Scientist: The target is the protein component of ribonuclease P from Shouchella clausii. The site spans a helix and the neighbouring sheet, and the binder is a nanobody, with each chain numbered sequentially.

Target sequence: MKKEQRIKKNREFSAVFKKGSSMANRQFVLYVLPKEGQDRLRLGLSVSKRVGNAVCRNRIKRLVRAAFHELEGQLRPDCDYVVIARNPARDLSFKEVRSSLEHVMKKAKVLAPLYGNRKKDS

Starting nanobody: QVQLVESGGALVQPGGSLRLSCAASGFVSDIGDMRWYRQAPGKEREWVAAIVLWIDFKTYEDSVKGRFTISRDDARNTVYLQMNSLKPEDTAVYYCAAQLLDRFALGGNLEAYLHWGQGTQVTVSS

Computed backbone of the complex, before any changes:
Amino acid sequence: MKKEQRIKKNREFSAVFKKGSSMANRQFVLYVLPKEGQDRLRLGLSVSKRVGNAVCRNRIKRLVRAAFHELEGQLRPDCDYVVIARNPARDLSFKEVRSSLEHVMKKAKVLAPLYGNRKKDS
Amino acid sequence: QVQLVESGGALVQPGGSLRLSCAASGFVSDIGDMRWYRQAPGKEREWVAAIVLWIDFKTYEDSVKGRFTISRDDARNTVYLQMNSLKPEDTAVYYCAAQLLDRFALGGNLEAYLHWGQGTQVTVSS
């Protein structure tokens, strides 16, 4: 993921939390903020210390980033995303992380159900 | 169902302090974040502060940063707004609001999808 695609600064997280809508399943909370004119999605990650130690939290972050990388072509690119991992995400495999994120992304209507990177103007 | 009740609003002099409370009841496990908004007479409601509960992430509108502090007491399911160095411009009805985890307003007006308290009046007057 490119440097510009990572949400890292508190001001950037604050913008997403201030105006973004949230959707959750058992494993993740997803905040989504539409960004008019943005041509590539941005991703911020947060994992509570309650989920586990630093090794555990870093593993979850790596899995979420890998899932976003695989799904990027199907996600709305004009949005900022923040993912919060909940306790049940602690021991998920990569396949389970990707599946759970797809589930919450679908509920949030940010997946393009038909066709990779294709978007049609209407 | 979630209920939010604000309290602590009062009349204070400029430079004074107040602490607002927002007690949550009902299905509180459905709350993802808690927020303070305020609305002065004849003005649009504006965001003041928020706390994202899972990660204890706190954020503030620029004009209140350094003067206001949001905090929580999980045992009481209560969120607080400590307001210091109050100014006449802070006069407003203050509302607590919650974003529930099962509601989503992509591209819409987020405030229409929040669960709101009834408000508490803060008046800063010399």
């Amino acid at each position: 993921m490119k440097k510009e695609q990572r949400i890292k600064k508190n001001r950037e997280f604050s913008a997403v939390f201030k105006k973004g809508s949230s959707m959750a399943n058992r494993q993740f909370v997803l905040y989504v903020l539409p960004k008019e004119g943005q041509d590539r999605l941005r991703l911020g990650l947060s994992v509570s210390k309650r989920v586990g130690n630093a090794v555990c939290r870093n593993r979850i972050k790596r899995l979420v980033r890998a899932a976003f990388h695989e799904l990027e072509g199907q996600l709305r690119p004009d949005c900022d995303y923040v993912v919060i991992a909940r306790n049940p995400a602690r021991d998920l495999s990569f396949k389970e992380v990707r599946s759970s994120l797809e589930h919450v992304m679908k509920k949030a209507k940010v997946l393009a159900p038909l066709y990779g990177n294709r978007k049609k103007d209407s | 169902q979630v209920q939010l009740v604000e309290s602590g609003g009062a009349l204070v002099q400029p430079g004074g302090s107040l602490r607002l409370s927002c007690a949550a009841s009902g299905f509180v496990s459905d709350i993802g974040d808690m927020r303070w908004y305020r609305q002065a007479p004849g003005k649009e409601r504006e965001w003041v502060a928020a706390i994202v509960l899972w990660i204890d992430f706190k954020t503030y509108e620029d004009s209140v940063k350094g003067r206001f502090t949001i905090s929580r007491d999980d045992a009481r399911n209560t969120v607080y707004l400590q307001m210091n160095s109050l100014k006449p411009e802070d006069t407003a009805v203050y509302y607590c609001a919650a974003q529930l985890l099962d509601r989503f307003a992509l591209g819409g007006n987020l405030e229409a999808y929040l669960h709101w308290g009834q408000g508490t009046q803060v008046t800063v007057s010399s």

Colleague: Every structure and outcome here comes from prediction, and none from measurement.

Scientist: What happens with Trp54 to Leu in CDR2 and Gln99 to Arg in CDR3?

Colleague: The design ranks slightly higher and becomes the reference for comparison. Leu54 still touches target Ile84 but loses Arg50 and Arg86. Arg99 hydrogen-bonds to the target backbone at Phe17 and Gly20, instead of Gly20 and Ser22, and rests against Tyr31. Neither substitution can take the credit alone.

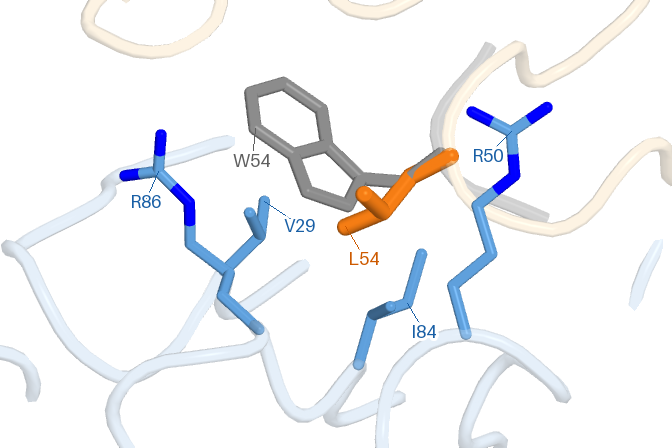
Trp54 to Leu near target Arg50, Ile84 and Arg86, with the old side chain gray, the new orange and target residues blue. Dashes in these pictures mark polar contacts in a single prediction; only those that persist from model to model count as bonds in the text.

Scientist: And Arg103 to His, in CDR3?

Colleague: It ranks about level, so the reference stays. The hydrogen bond to target Ser22 becomes backbone-to-backbone, while binder Phe104 loses touch with target Ser21 and Ser22.

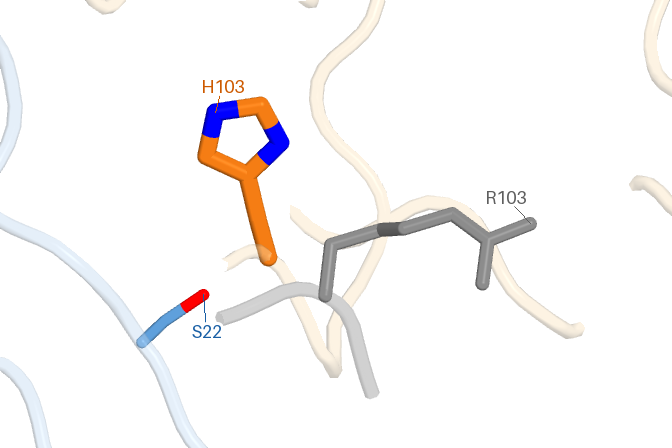
Arg103 to His beside target Ser22.

Scientist: What about Arg99 to Leu with Leu101 to Lys, both in CDR3?

Colleague: The pair is predicted to be tolerated. Leu99 has no steady target contact, and Lys101 trades packing against target Val29 for a backbone hydrogen bond to Ser22. Binder Arg103 now bonds to the backbone of target Phe17, perhaps covering for the missing arginine.

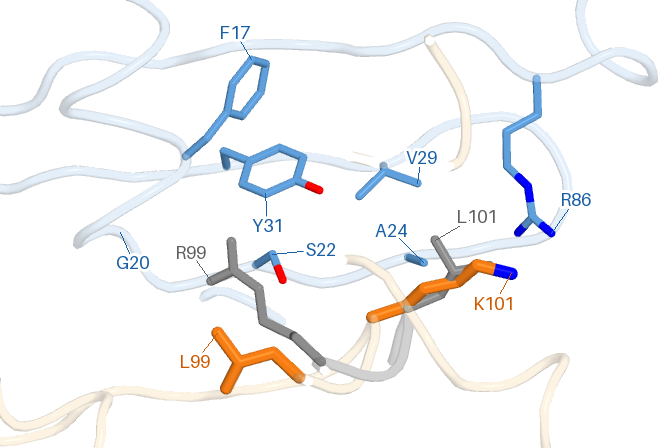
Arg99 to Leu and Leu101 to Lys among target Phe17, Ser22, Val29 and Arg86.

Scientist: How does Phe57 to Gln fare in CDR2?

Colleague: It ranks lower. The ring lies against Asn10, Phe13, Ser14 and Phe17 of the target helix, whereas glutamine reaches only Phe17. New salt bridges elsewhere apparently cannot replace that packing.

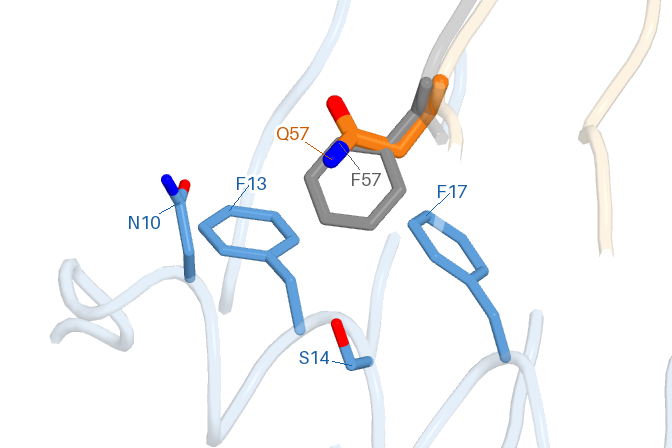
Phe57 to Gln against target Asn10, Phe13, Ser14 and Phe17.

Scientist: And Leu101 to Lys alone?

Colleague: Predicted binding is about unchanged. Lysine again leaves target Val29 and bonds to Ser22, with its charge near the similarly positive Arg86. Leucine's hydrophobic contact seems dispensable.

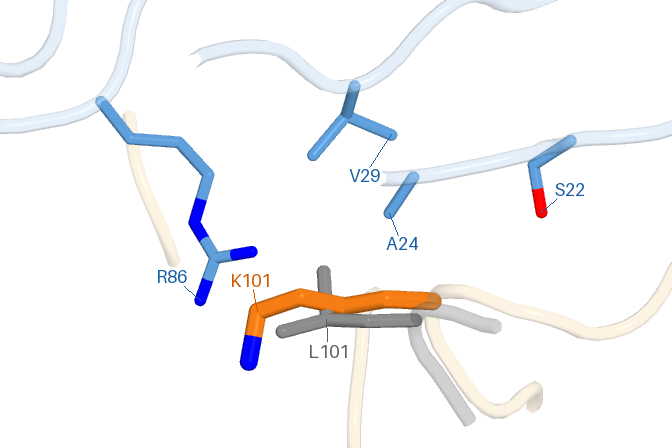
Leu101 to Lys near target Ser22, Val29 and Arg86.

Scientist: What does Arg103 to Ser do?

Colleague: This design is predicted to bind more tightly and becomes the reference. Ser103 pairs backbone-to-backbone with target Ser22, which also gains a bond from binder Leu100. Histidine makes those bonds possible without a gain, so serine's small size may be what helps.

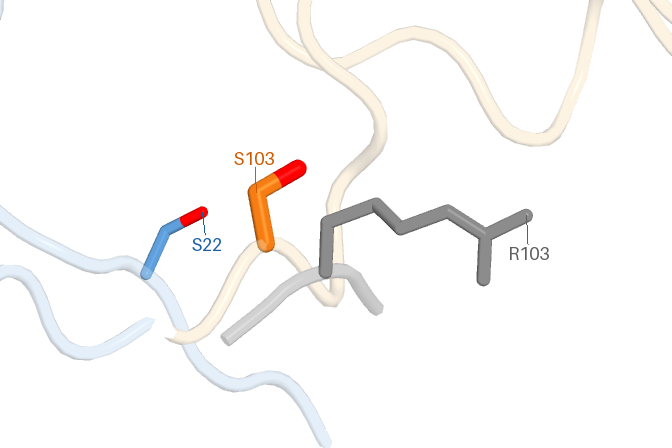
Arg103 to Ser beside target Ser22.

Scientist: And Leu110 to Ile, further along CDR3?

Colleague: It ranks higher and is carried forward as the reference. Both isomers lean on target Lys19, and binder Thr59 loses its hydrogen bond to target Ser14, so the contacts don't explain the gain.

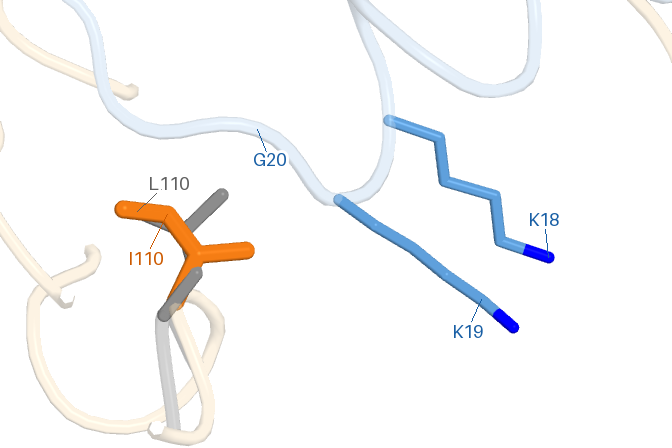
Leu110 to Ile near target Lys18, Lys19 and Gly20.

Scientist: What about Ser103 to Gln?

Colleague: That is predicted to be damaging. The backbone pairing with target Ser22 survives, with an added hydrogen bond, but binder Asp102 comes away from target Met23. A longer side chain may fit this stretch of loop less comfortably.

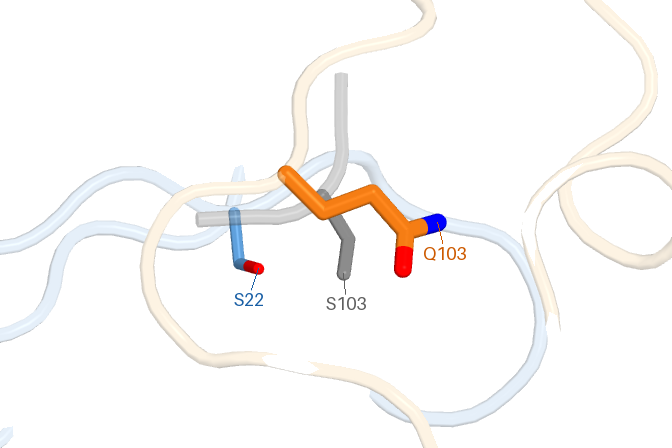
Ser103 to Gln beside target Ser22.

Scientist: Suppose Phe57 to Gln comes with Leu101 to Tyr?

Colleague: The design ranks lower. Gln57 again touches only Phe17 on the target helix. Tyr101 adds contact with target Ala24, but binder positions 101 and 103 lose their bonds to target Ser22. Since Gln57 is unfavorable alone, the tyrosine need not be at fault.

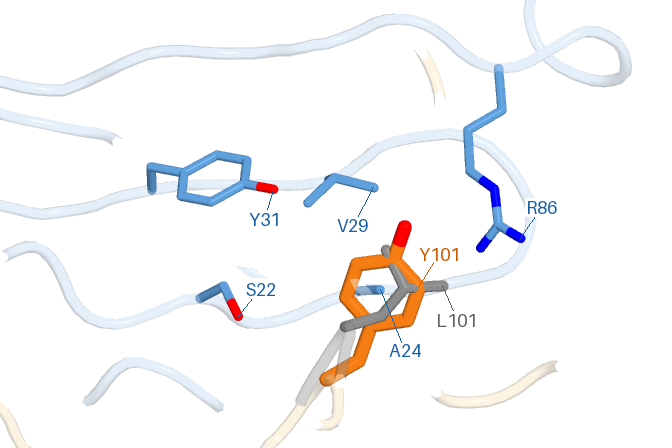
Leu101 to Tyr near target Ser22, Ala24 and Val29.

Scientist: And Leu101 to Met?

Colleague: It ranks alongside the reference. Methionine keeps leucine's contacts, reaches target Ala24 and Arg86, and pairs with the backbone of target Met23. The extra contacts bring no evident advantage.

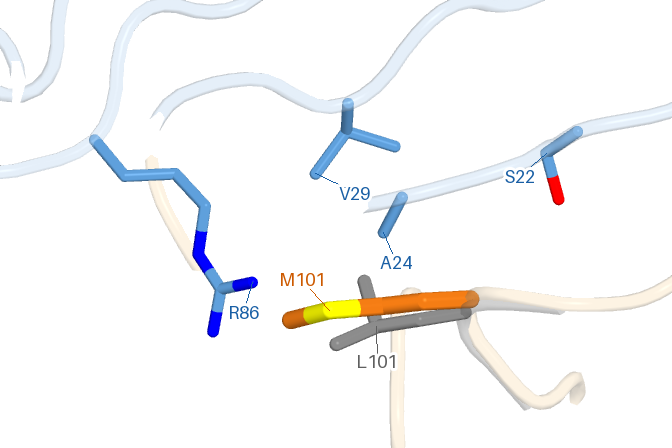
Leu101 to Met among target Ser22, Ala24, Val29 and Arg86.

Scientist: What of Phe57 to Leu, with Asp102 to Trp in CDR3?

Colleague: That design is predicted to bind more weakly. Leu57, though hydrophobic, retains only target Phe17. Trp102 stays against target Met23 but gives up aspartate's salt bridge to Lys107 and hydrogen bond to Ala24. Either substitution could contribute.

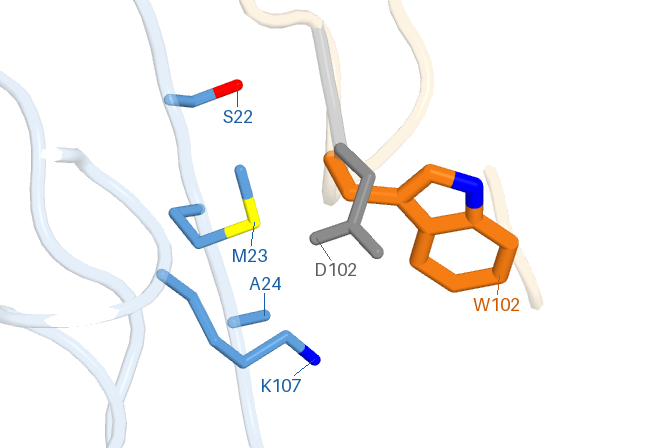
Asp102 to Trp near target Met23, Ala24 and Lys107.

Scientist: How about Ile110 to Val?

Colleague: It is predicted to be tolerated. Valine keeps target Lys19, adds a backbone bond to it, and touches Gly20 and Ser21. Valine and isoleucine both branch at the beta carbon, unlike leucine, which may suit the loop's shape here.

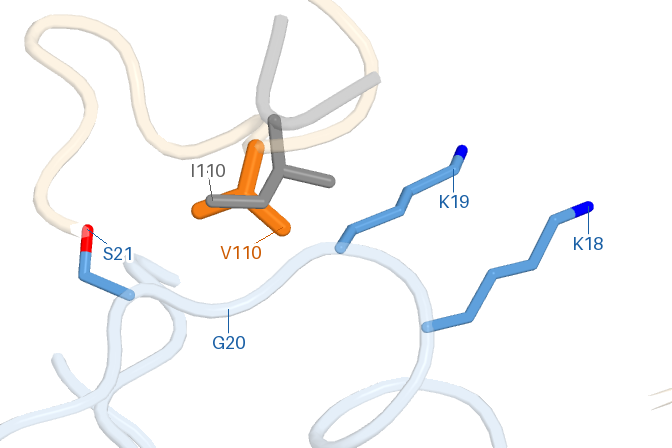
Ile110 to Val near target Lys19, Gly20 and Ser21.

Scientist: And Phe104 to His, in CDR3?

Colleague: The ranking hardly moves. Phenylalanine touches target Ser21, Met23, Ala108 and Lys109, while the smaller, more polar ring keeps only Ser21. That wider packing appears not to be essential.

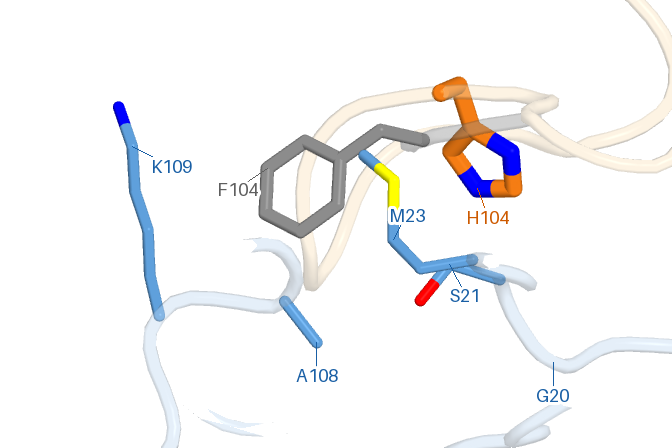
Phe104 to His among target Ser21, Met23, Ala108 and Lys109.

Scientist: Next door, what does Ala105 to Phe do?

Colleague: Predicted binding stays much the same. The backbone bond to target Ser21 persists and the new residue settles against Gly20 and Ser21, but binder Ile110 loses target Lys19, possibly an even trade.

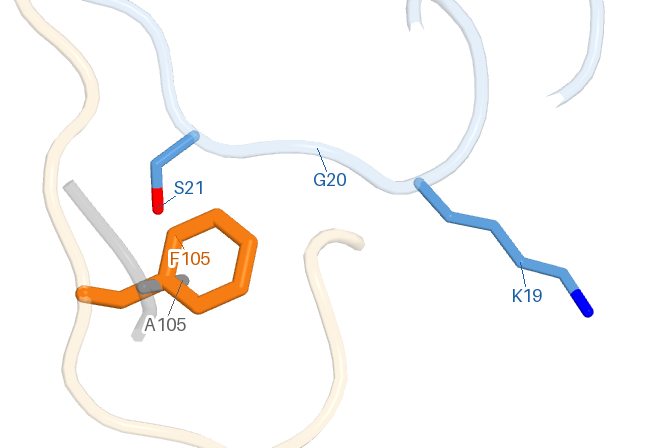
Ala105 to Phe near target Lys19, Gly20 and Ser21.

Scientist: And Phe104 to Tyr with Leu106 to Tyr, in the same loop?

Colleague: Together they are predicted to be tolerated. Tyr104 keeps most of the ring's packing and hydrogen-bonds to the backbone of target Ala108. Tyr106 takes over the contact with target Lys109 but loses leucine's backbone bond to Ser21.

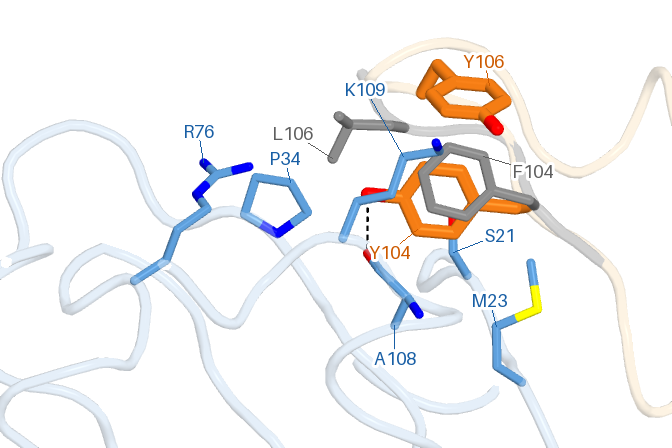
Phe104 to Tyr and Leu106 to Tyr near target Ser21, Met23, Ala108 and Lys109.

Scientist: What about Asp102 to Leu?

Colleague: It ranks about even. Leucine lies against target Met23 and Ala24, giving up the hydrogen bond and the salt bridge to target Lys107. Nonpolar packing seems able to stand in for those polar contacts.

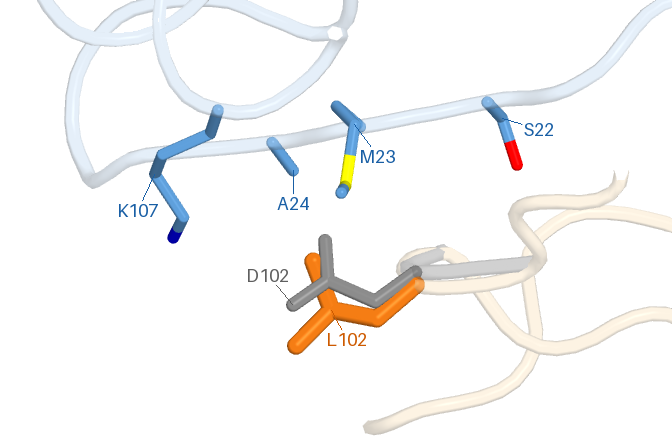
Asp102 to Leu near target Met23, Ala24 and Lys107.

Scientist: And Phe57 to Thr?

Colleague: The design ranks slightly lower. Threonine only grazes target Phe17 and loses the ring's other helix contacts. The contacts don't explain why this costs less than glutamine does.

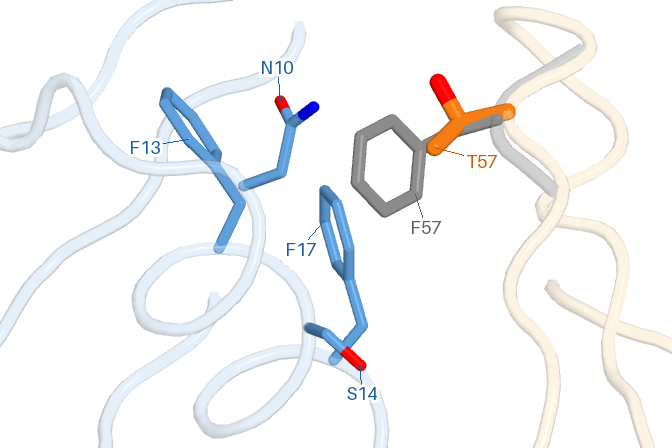
Phe57 to Thr facing target Asn10, Phe13, Ser14 and Phe17.

Scientist: How does Ser103 to Ala compare?

Colleague: It is predicted to bind about as tightly. Alanine preserves the backbone pairing with target Ser22, suggesting that smallness matters more than serine's hydroxyl.

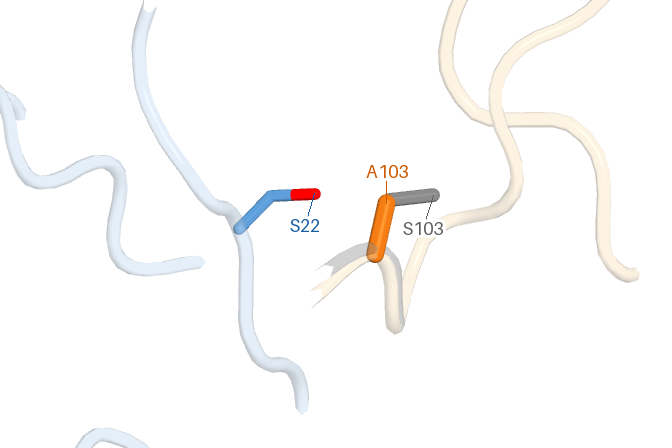
Ser103 to Ala beside target Ser22.

Scientist: What happens with Asp56 to Gly in CDR2 and Arg99 to Tyr?

Colleague: The design ranks far lower. Neither residue at 56 contacts the target steadily. Tyr99 engages target Ser22 but loses arginine's links to Phe17, Gly20 and Tyr31, and binder Leu101 loses target Ser22 and Val29. Since Leu99 is tolerated in an earlier background, the ring's bulk may be disruptive, or glycine may loosen CDR2; the effects cannot be separated.

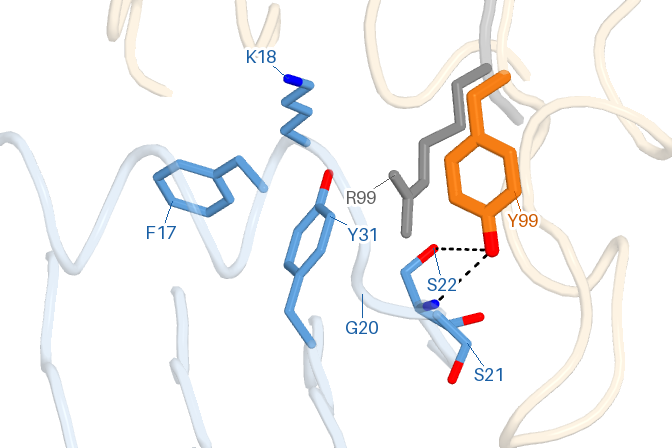
Arg99 to Tyr among target Phe17, Gly20, Ser22 and Tyr31.

Scientist: Which design is best overall?

Colleague: The reference carrying Trp54 to Leu, Gln99 to Arg, Arg103 to Ser and Leu110 to Ile. It ranks far higher than the start, and its interface is confidently predicted.

Its sequence is: QVQLVESGGALVQPGGSLRLSCAASGFVSDIGDMRWYRQAPGKEREWVAAIVLLIDFKTYEDSVKGRFTISRDDARNTVYLQMNSLKPEDTAVYYCAARLLDSFALGGNIEAYLHWGQGTQVTVSS

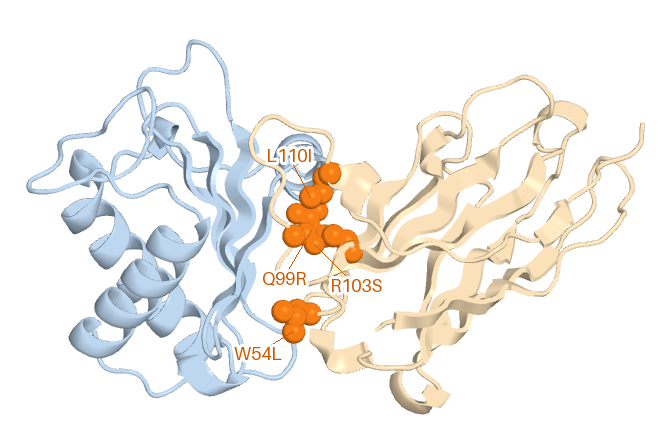
The final complex, with the target pale blue, the binder pale orange and side chains that differ from the start as orange spheres.

Scientist: So what does this target want from a binder?

Colleague: The predictions favor hydrophobic CDR2 residues around target Phe17, notably Phe57 lying along the helix, alongside Val52 and Ile55. Binder Arg35 and Arg99 hydrogen-bond to the target backbone near the helix's end, while the CDR3 backbone bonds to the target strand at Ser21 and Ser22.

Within CDR3, they favor a small residue at 103, serine or alanine, and a beta-branched one at 110, isoleucine or valine. Positions 101, 102 and 104 to 106 accept some variety without gain. They argue against trading the ring at 57 for a smaller side chain, placing a long residue at 103, or combining Gly56 with Tyr99.